# Nanobody design against a Eubacteriales G domain-containing protein

Target sequence: MRSVYRLNDIENNLRIMRCRPLDILVVGGTGTGKSSTLNAIFEDEISRVGRGCDPETMQISSNKLNDKMRFWDTPGFGDGKEQDAGYAEQLKQTLYREYELDNTKYGIIDVVLVIVDGSGRDMGTAYRILNEVILPDFPPNRIITAINQADMAMKGRHWNYEENRPDRILAEFLEEKAGSIKKRVMESTGVRIADPVCYSAEKNYNIEKLLDLIIDNMPTERRRITR

Starting nanobody: QVKLQESGGGLVQPGGSLRLSCASSVPLDSIIILGWYRQAPGKQRELVAGILKKGSLEYADSVKGRFTISRDDAKNTVFLQMNSLTTEDTAVYYCNAIWIEDGDFSEYWGQGTQVTVSS

Predicted starting complex, target first:
Amino acid sequence: MRSVYRLNDIENNLRIMRCRPLDILVVGGTGTGKSSTLNAIFEDEISRVGRGCDPETMQISSNKLNDKMRFWDTPGFGDGKEQDAGYAEQLKQTLYREYELDNTKYGIIDVVLVIVDGSGRDMGTAYRILNEVILPDFPPNRIITAINQADMAMKGRHWNYEENRPDRILAEFLEEKAGSIKKRVMESTGVRIADPVCYSAEKNYNIEKLLDLIIDNMPTERRRITR
Amino acid sequence: QVKLQESGGGLVQPGGSLRLSCASSVPLDSIIILGWYRQAPGKQRELVAGILKKGSLEYADSVKGRFTISRDDAKNTVFLQMNSLTTEDTAVYYCNAIWIEDGDFSEYWGQGTQVTVSS
């Protein structure tokens, strides 16, 4: 079960951070598979994410994997022109939700996980979210990126359905795609991210490596708000 | 846009050899994956051989030891040397290239060249 995956490592990292739980904001454009990713991490044991906000509360919901990790979900960015502006503002408000401890202000969100659609060609939404919404005020060393739909990156070709993994051609293509994204993020934002993990929520492929990306990039301290 | 043009197909007897060529309109070092595919009548298109960007080679099991893929960067050309041909090698052979442009991935196909192995 993924709720106990690498639990000792997570516990040690939380002790170093002096913060519990780790709060992860998941962002991505429409069709990147944010909900499918959460379902794969939670092994389909969660209630539906993004549930039931009325217009007055238009809010981002959260789900706990366990008492150590909490995932915050957003509506799909890029769905509509007017709603995009409203969602971007709500995303910013979530990023800067604060709490106070010992007269120091901290942000609730510790890490942003940007989901990119591995089957699609439109990378502009991911870069726009990073440059216009996240990076103006969020620390870049707390941003990680993952590439969903690895099985469809070559239109379904070169996926080994029997072994549920890419063959060598798809594996090298995915490495090139991940490297290209890392390079484009550096060029567009000046930020060096960790190597993106390629996974497939639908195929339940590399979900533990996605968790490894999160665990291995946990911050060492709370996110101070110094304004 | 990348253009790929195959040549070298034809009629050959069983046990014979052919060399296919694929000319690229762009330098080969800008292409991530170069490959040869084939499609026999009534069958799905299948990978025959590929060159990955890091230089490693892939072959279908049915052609290992008989076919060799190679490239000539000076000529912007990919080759498929086909030896010990059998009637089961009869197909249209397609050149394929996968390309990164501006963070996007594109795939290009040649028009194909017919290979017929018959006595």

The site is mainly helical, running from Arg168 to Glu187, with Phe173 among charged neighbors and loops supplying Arg121, Met154, Arg157 and His158. The nanobody engages it through all three binding loops (CDRs) and its framework. Numbering is sequential rather than by antibody convention, and residues below 120 are the binder's unless stated.

All structures and outcomes here are computed, not measured. Each design is compared with the template, the best so far, and its mutations carry forward only if it improves on it.

## Isoleucine 100 to methionine

Carrying methionine 100, the binder probably binds no differently from the template. Both hydrophobic side chains lie against target Glu176 at this CDR3 position.

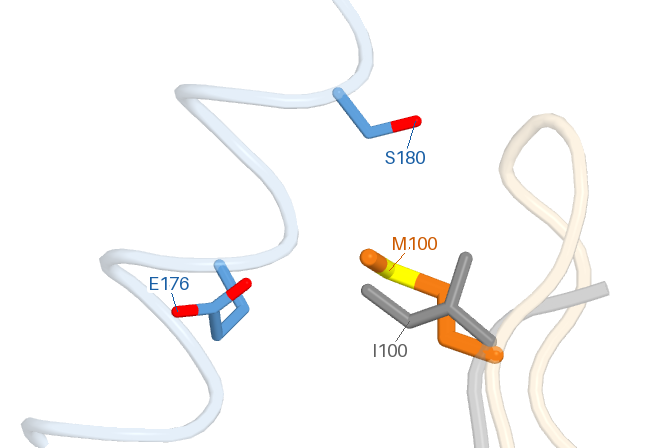
Isoleucine 100 to methionine near Glu176 and Ser180, with the old side chain gray, the new orange and target residues blue. Throughout, dashed lines are the polar contacts of just the one model drawn; a bond that most other predictions lack is treated as absent in the text.

## Aspartate 102 to tryptophan, glycine 103 to lysine

This CDR3 pair is predicted to perform far worse than the template. Asp102's backbone had hydrogen-bonded to target Arg184, with Gly103 just alongside. No reliable pose emerges, so crowding or charge repulsion is only a guess.

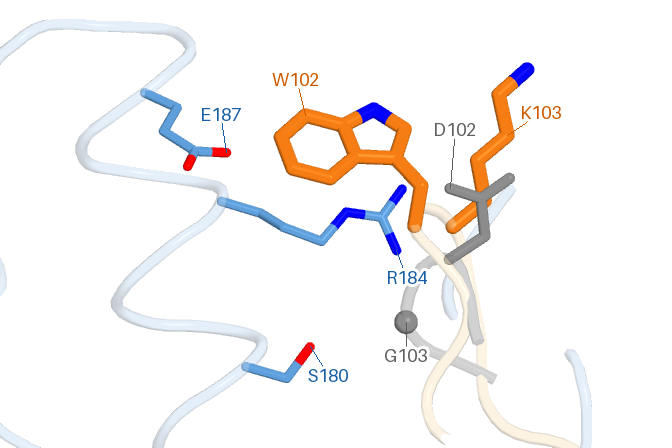
Glycine 103 to lysine and aspartate 102 to tryptophan near target Ser180, Arg184 and Glu187.

## Serine 56 to threonine

The predicted outcome of threonine 56 is no real change in binding. This CDR2 residue trades its hydrogen bond to target Arg168 for packing, so that bond seems dispensable.

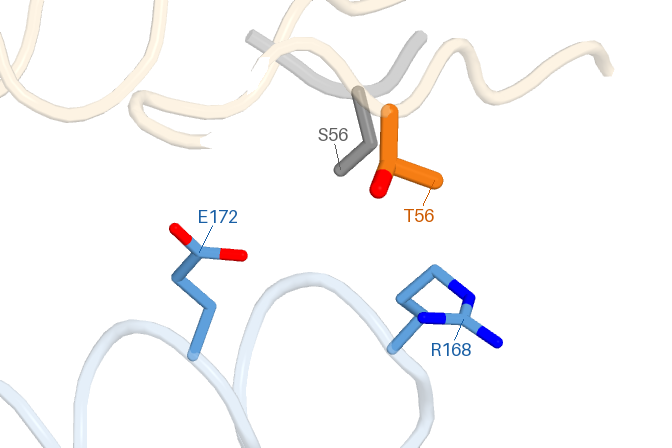
Serine 56 to threonine near target Arg168 and Glu172.

## Leucine 57 to tyrosine, isoleucine 98 to leucine

With both installed, the binder is expected to be equivalent. CDR2 position 57 only grazes target Arg168 either way, and Leu98 in CDR3 preserves hydrophobic contact with Met154 and Phe173.

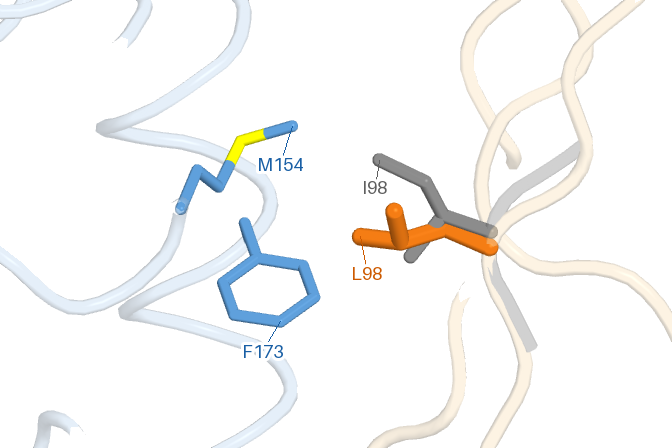
Isoleucine 98 to leucine near target Met154 and Phe173.

## Isoleucine 33 to threonine, leucine 57 to methionine, aspartate 104 to isoleucine

This variant shows a predicted affinity loss, and its pose is uncertain. Positions 57 and 104 were peripheral, whereas Ile33 in CDR1 covered target Ile169 and Phe173. Smaller, polar threonine may suit that patch poorly.

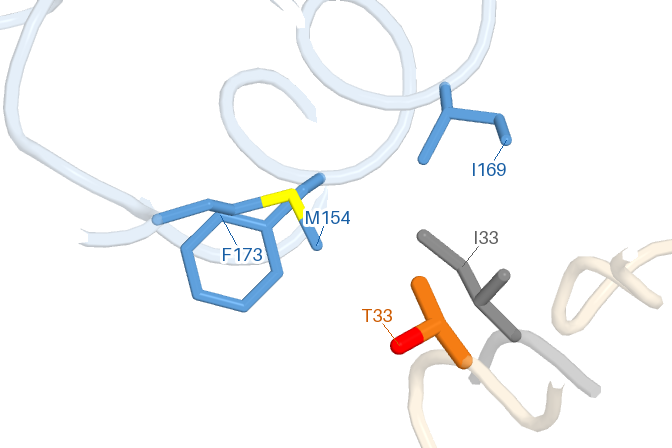
Isoleucine 33 to threonine near target Met154, Ile169 and Phe173.

## Phenylalanine 105 to tyrosine

Carrying tyrosine 105, the binder is probably stronger, and it becomes the template. The CDR3 ring stays on target Phe173 but loses Lys177 contact and the backbone hydrogen bond to Arg121. Ile100 now reaches Phe173 and Lys177, and Lys53 rests against Glu176, so the benefit may be indirect.

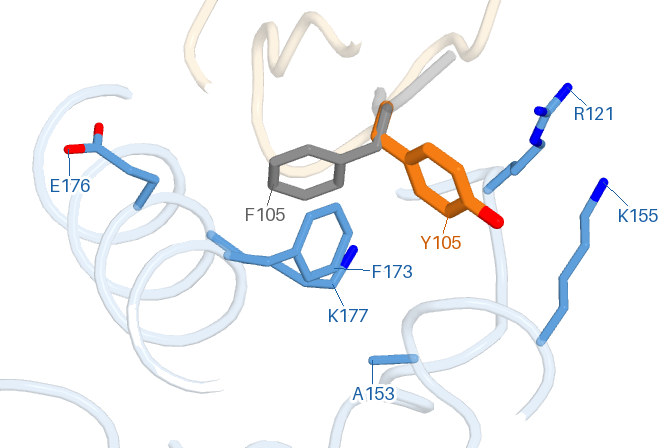
Phenylalanine 105 to tyrosine near target Arg121, Phe173 and Lys177.

## Isoleucine 33 to glutamate, leucine 52 to aspartate, glutamate 107 to valine

This form performs far worse in prediction, with no dependable pose. Acids replace two hydrophobic residues covering target Ile169, while valine cannot keep CDR3's salt bridge to Arg157. Any of these could contribute.

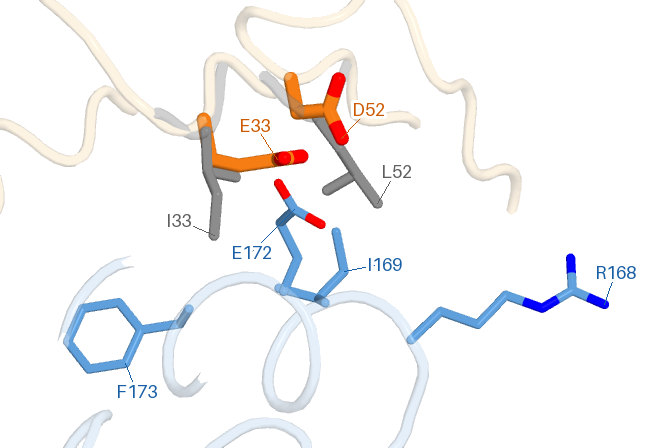
Leucine 52 to aspartate and isoleucine 33 to glutamate, laid onto the template's pose near target Ile169, Glu172 and Phe173.

## Isoleucine 33 to leucine, glycine 103 to serine, aspartate 104 to asparagine

The computed outcome is a loss of binding. Leu33 keeps its contacts and adds target Met154. Ser103, however, meets Tyr127 and loses glycine's backbone hydrogen bonds to Lys177 and Ser180. Asp102 loses bonds too, and Asn104 loosens from Met123, suggesting a disturbed CDR3 tip.

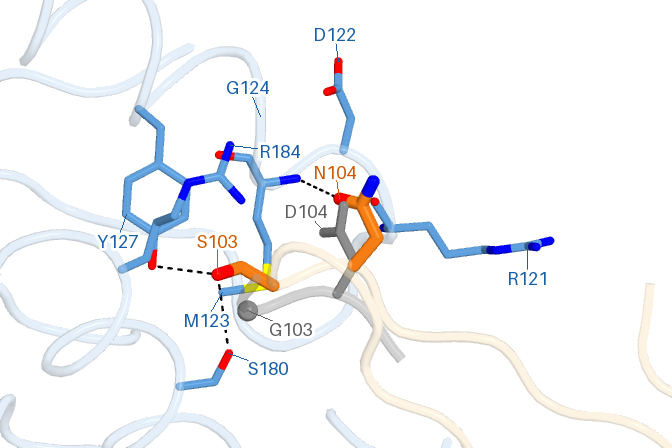
Glycine 103 to serine and aspartate 104 to asparagine near target Met123, Tyr127 and Ser180.

## Isoleucine 32 to asparagine, glutamate 58 to tyrosine, isoleucine 100 to glutamate

With these installed, the binder is expected to be far inferior. The pose shifts, CDR1's Asn32 leaves target Glu176, and CDR2's Tyr58 gives up the Arg168 salt bridge. Glu100 brings negative charge close to Glu176, probably causing repulsion.

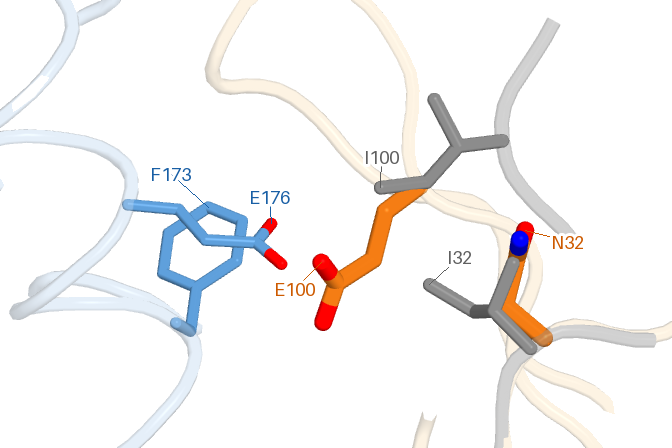
Isoleucine 100 to glutamate and isoleucine 32 to asparagine near target Phe173 and Glu176, with the old binder laid onto the new pose.

## Leucine 52 to lysine

The lysine variant shows a large predicted affinity loss and cannot be placed reliably. CDR2's Leu52 lay against target Ile169 and Glu172. Despite the nearby acid, this spot appears to need hydrophobic packing more than an opposite charge.

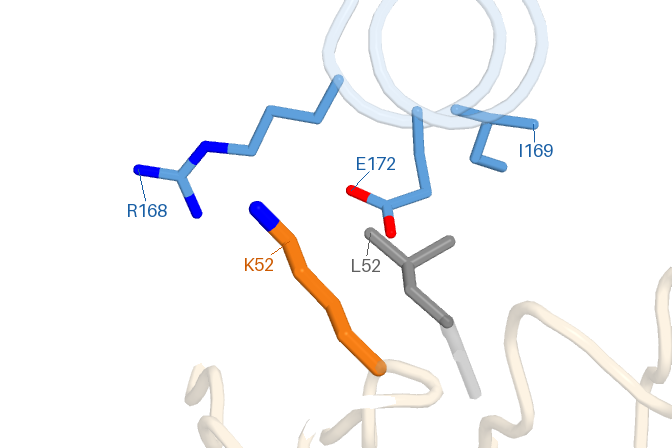
Leucine 52 to lysine near target Arg168, Ile169 and Glu172.

## Isoleucine 100 to methionine, aspartate 104 to asparagine, serine 106 to aspartate

Carrying these CDR3 mutations, the binder is probably stronger, and it becomes the template. Met100 extends its packing to target Ser180, Asn104 keeps the hydrogen bond to Met123's backbone, and previously idle position 106 forms a salt bridge with Arg121. That bridge may help, but its effect is not isolated.

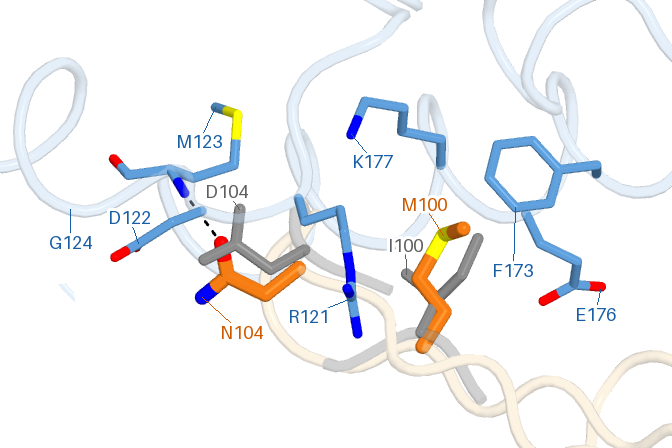
Aspartate 104 to asparagine and isoleucine 100 to methionine near target Met123, Phe173, Glu176 and Lys177.

## Asparagine 104 to leucine, tyrosine 105 to glutamate

This form is predicted to perform far better and becomes the template. Leu104 trades a hydrogen bond for packing against target Arg121 and Met123. Glu105 still touches Phe173, hydrogen-bonds through its backbone to Arg121, and forms salt bridges with Arg121 and Lys177. An acid between two positive charges plausibly helps, though the credit may be shared.

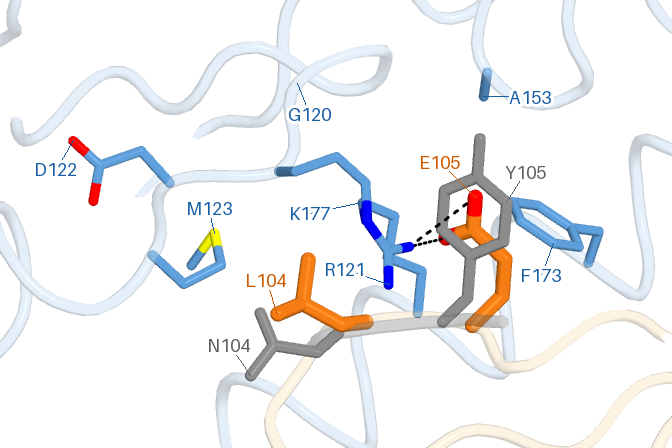
Tyrosine 105 to glutamate and asparagine 104 to leucine near target Arg121, Met123, Phe173 and Lys177.

## Glycine 103 to methionine, aspartate 106 to methionine, glutamate 107 to arginine

The predicted outcome is a large loss of binding. Met103 gains packing, including on target Ile181, but loses the Ser180 hydrogen bond. Position 106, already marginal in this template, disengages. Arg107 turns the Arg157 salt bridge into a likely repulsion.

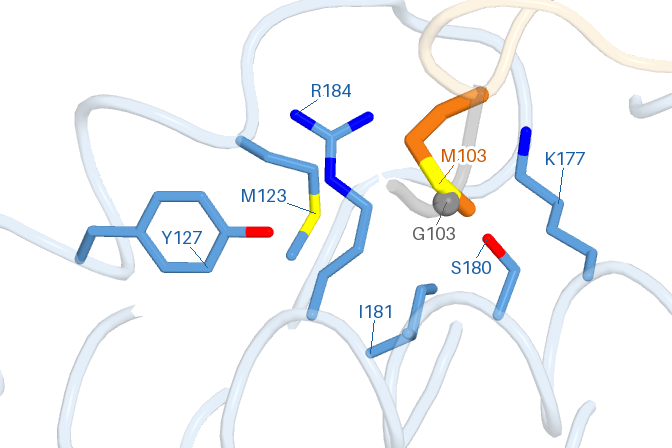
Glycine 103 to methionine near target Met123, Lys177, Ser180 and Ile181.

## Aspartate 106 to isoleucine, glutamate 107 to glutamine

With these installed, the binder is expected to be far inferior. Position 106 has little contact to lose, while neutral Gln107 only brushes target Arg157. The missing salt bridge is the likelier cause.

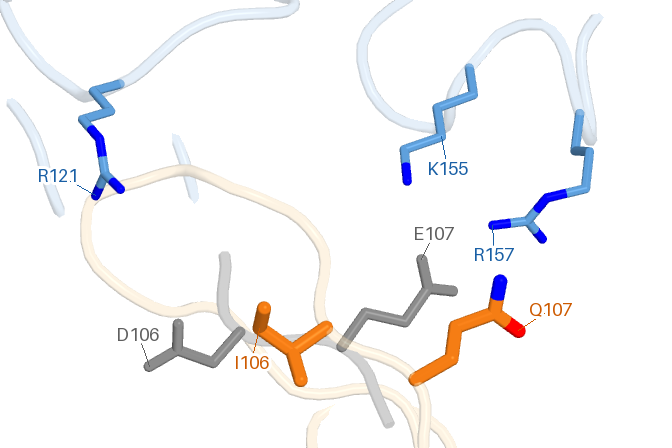
Glutamate 107 to glutamine and aspartate 106 to isoleucine near target Arg121, Lys155 and Arg157.

## Glycine 103 to phenylalanine

This variant shows a large predicted affinity loss. The ring reaches the target's Val116, Ile147 and Ile181, but the backbone bond to Lys177 disappears, and neighboring Asp102 and Leu104 lose contacts. A side chain here seems to unseat the loop, whatever packing it adds.

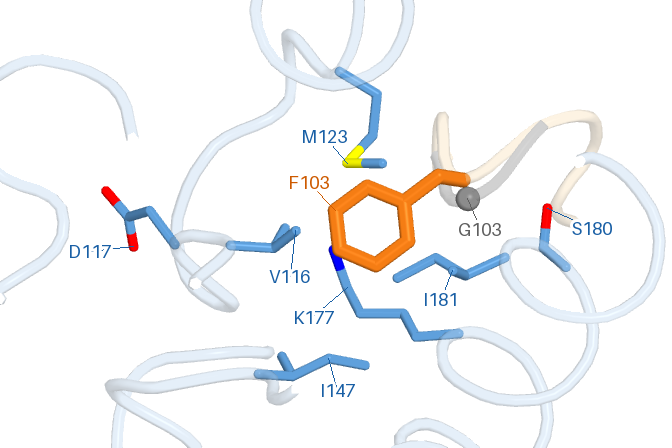
Glycine 103 to phenylalanine near target Val116, Ile147, Lys177 and Ile181.

## Methionine 100 to phenylalanine, glutamate 105 to phenylalanine

Carrying both rings, the binder is probably far weaker. Phe105 packs broadly but forfeits both salt bridges. Phe100 touches target Ser180 instead of Phe173, Glu176 and Lys177, and Asp102 loses its backbone bonds. The added packing apparently cannot compensate.

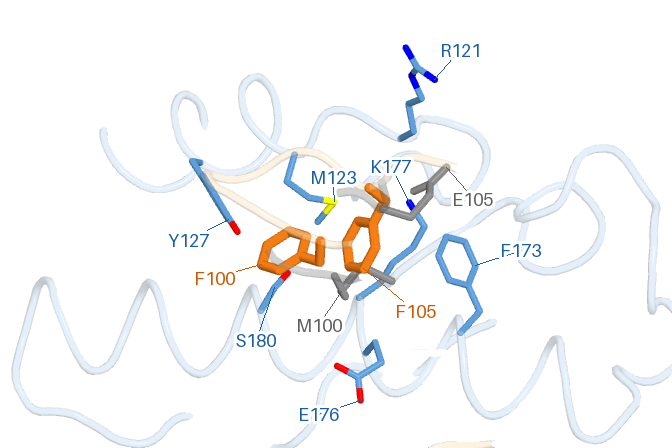
Glutamate 105 and methionine 100, both to phenylalanine, near target Arg121, Phe173, Lys177 and Ser180.

## Leucine 52 to serine, methionine 100 to phenylalanine, leucine 104 to phenylalanine

This form is predicted to perform worse. Phe100 keeps methionine's contacts here, but Ser52 abandons target Ile169 while hydrogen-bonding to Glu172, and Phe104 leaves Arg121 and Met123 for Asp122. Lost hydrophobic coverage may explain the decline.

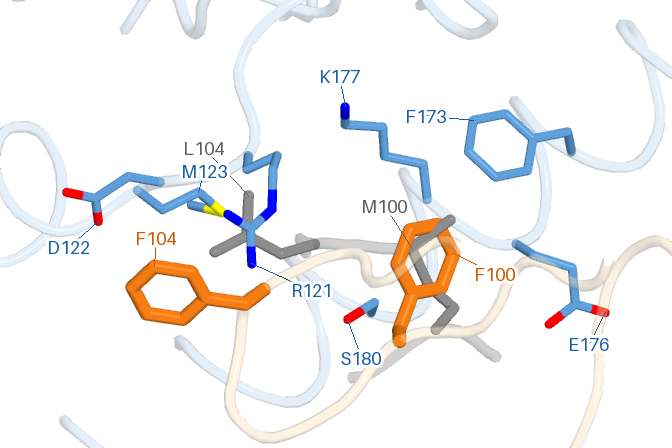
Methionine 100 and leucine 104, both to phenylalanine, near target Asp122, Met123, Phe173 and Ser180.

## What the predictions favor

The best design carries Met100, Leu104, Glu105 and Asp106. Its modelled interface is confident, and it is predicted to bind far better than the starting nanobody.

Final sequence: QVKLQESGGGLVQPGGSLRLSCASSVPLDSIIILGWYRQAPGKQRELVAGILKKGSLEYADSVKGRFTISRDDAKNTVFLQMNSLTTEDTAVYYCNAIWMEDGLEDEYWGQGTQVTVSS

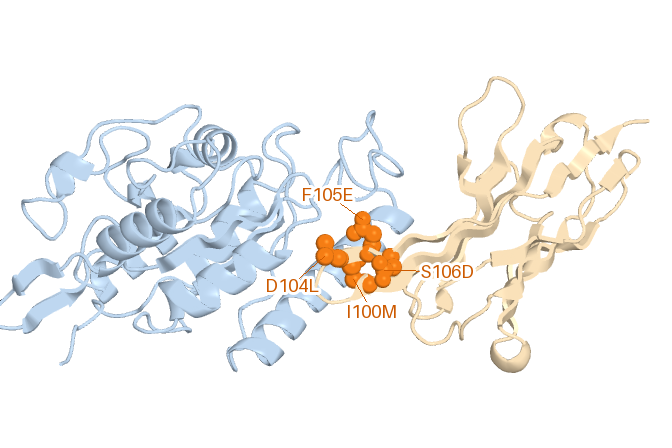
The final complex, target pale blue and binder pale orange, with side chains that differ from the start as orange spheres.

The predictions favor hydrophobic cover for target Ile169 and Phe173, from binder Ile33, Leu52, isoleucine or leucine at 98, and methionine or isoleucine at 100. Leu104 covers Met123, while framework Tyr37 and Leu47 meet His158.

Around this core, they favor acids facing the target's positive charges: Glu105 between Arg121 and Lys177, Glu107 at Arg157, and Glu58 at Arg168. Most of this evidence comes from combined mutations. Positions 56 and 57 look tolerant, and Asp106 makes little final contact.

Single mutations give the clearest warnings, favoring glycine at 103, where the backbone bonds to Lys177 and Ser180, and leucine at 52. The predictions argue against side chains at 103, charged or polar residues over the hydrophobic patch, like charges facing Glu176 or Arg157, and trading salt bridges for bulk.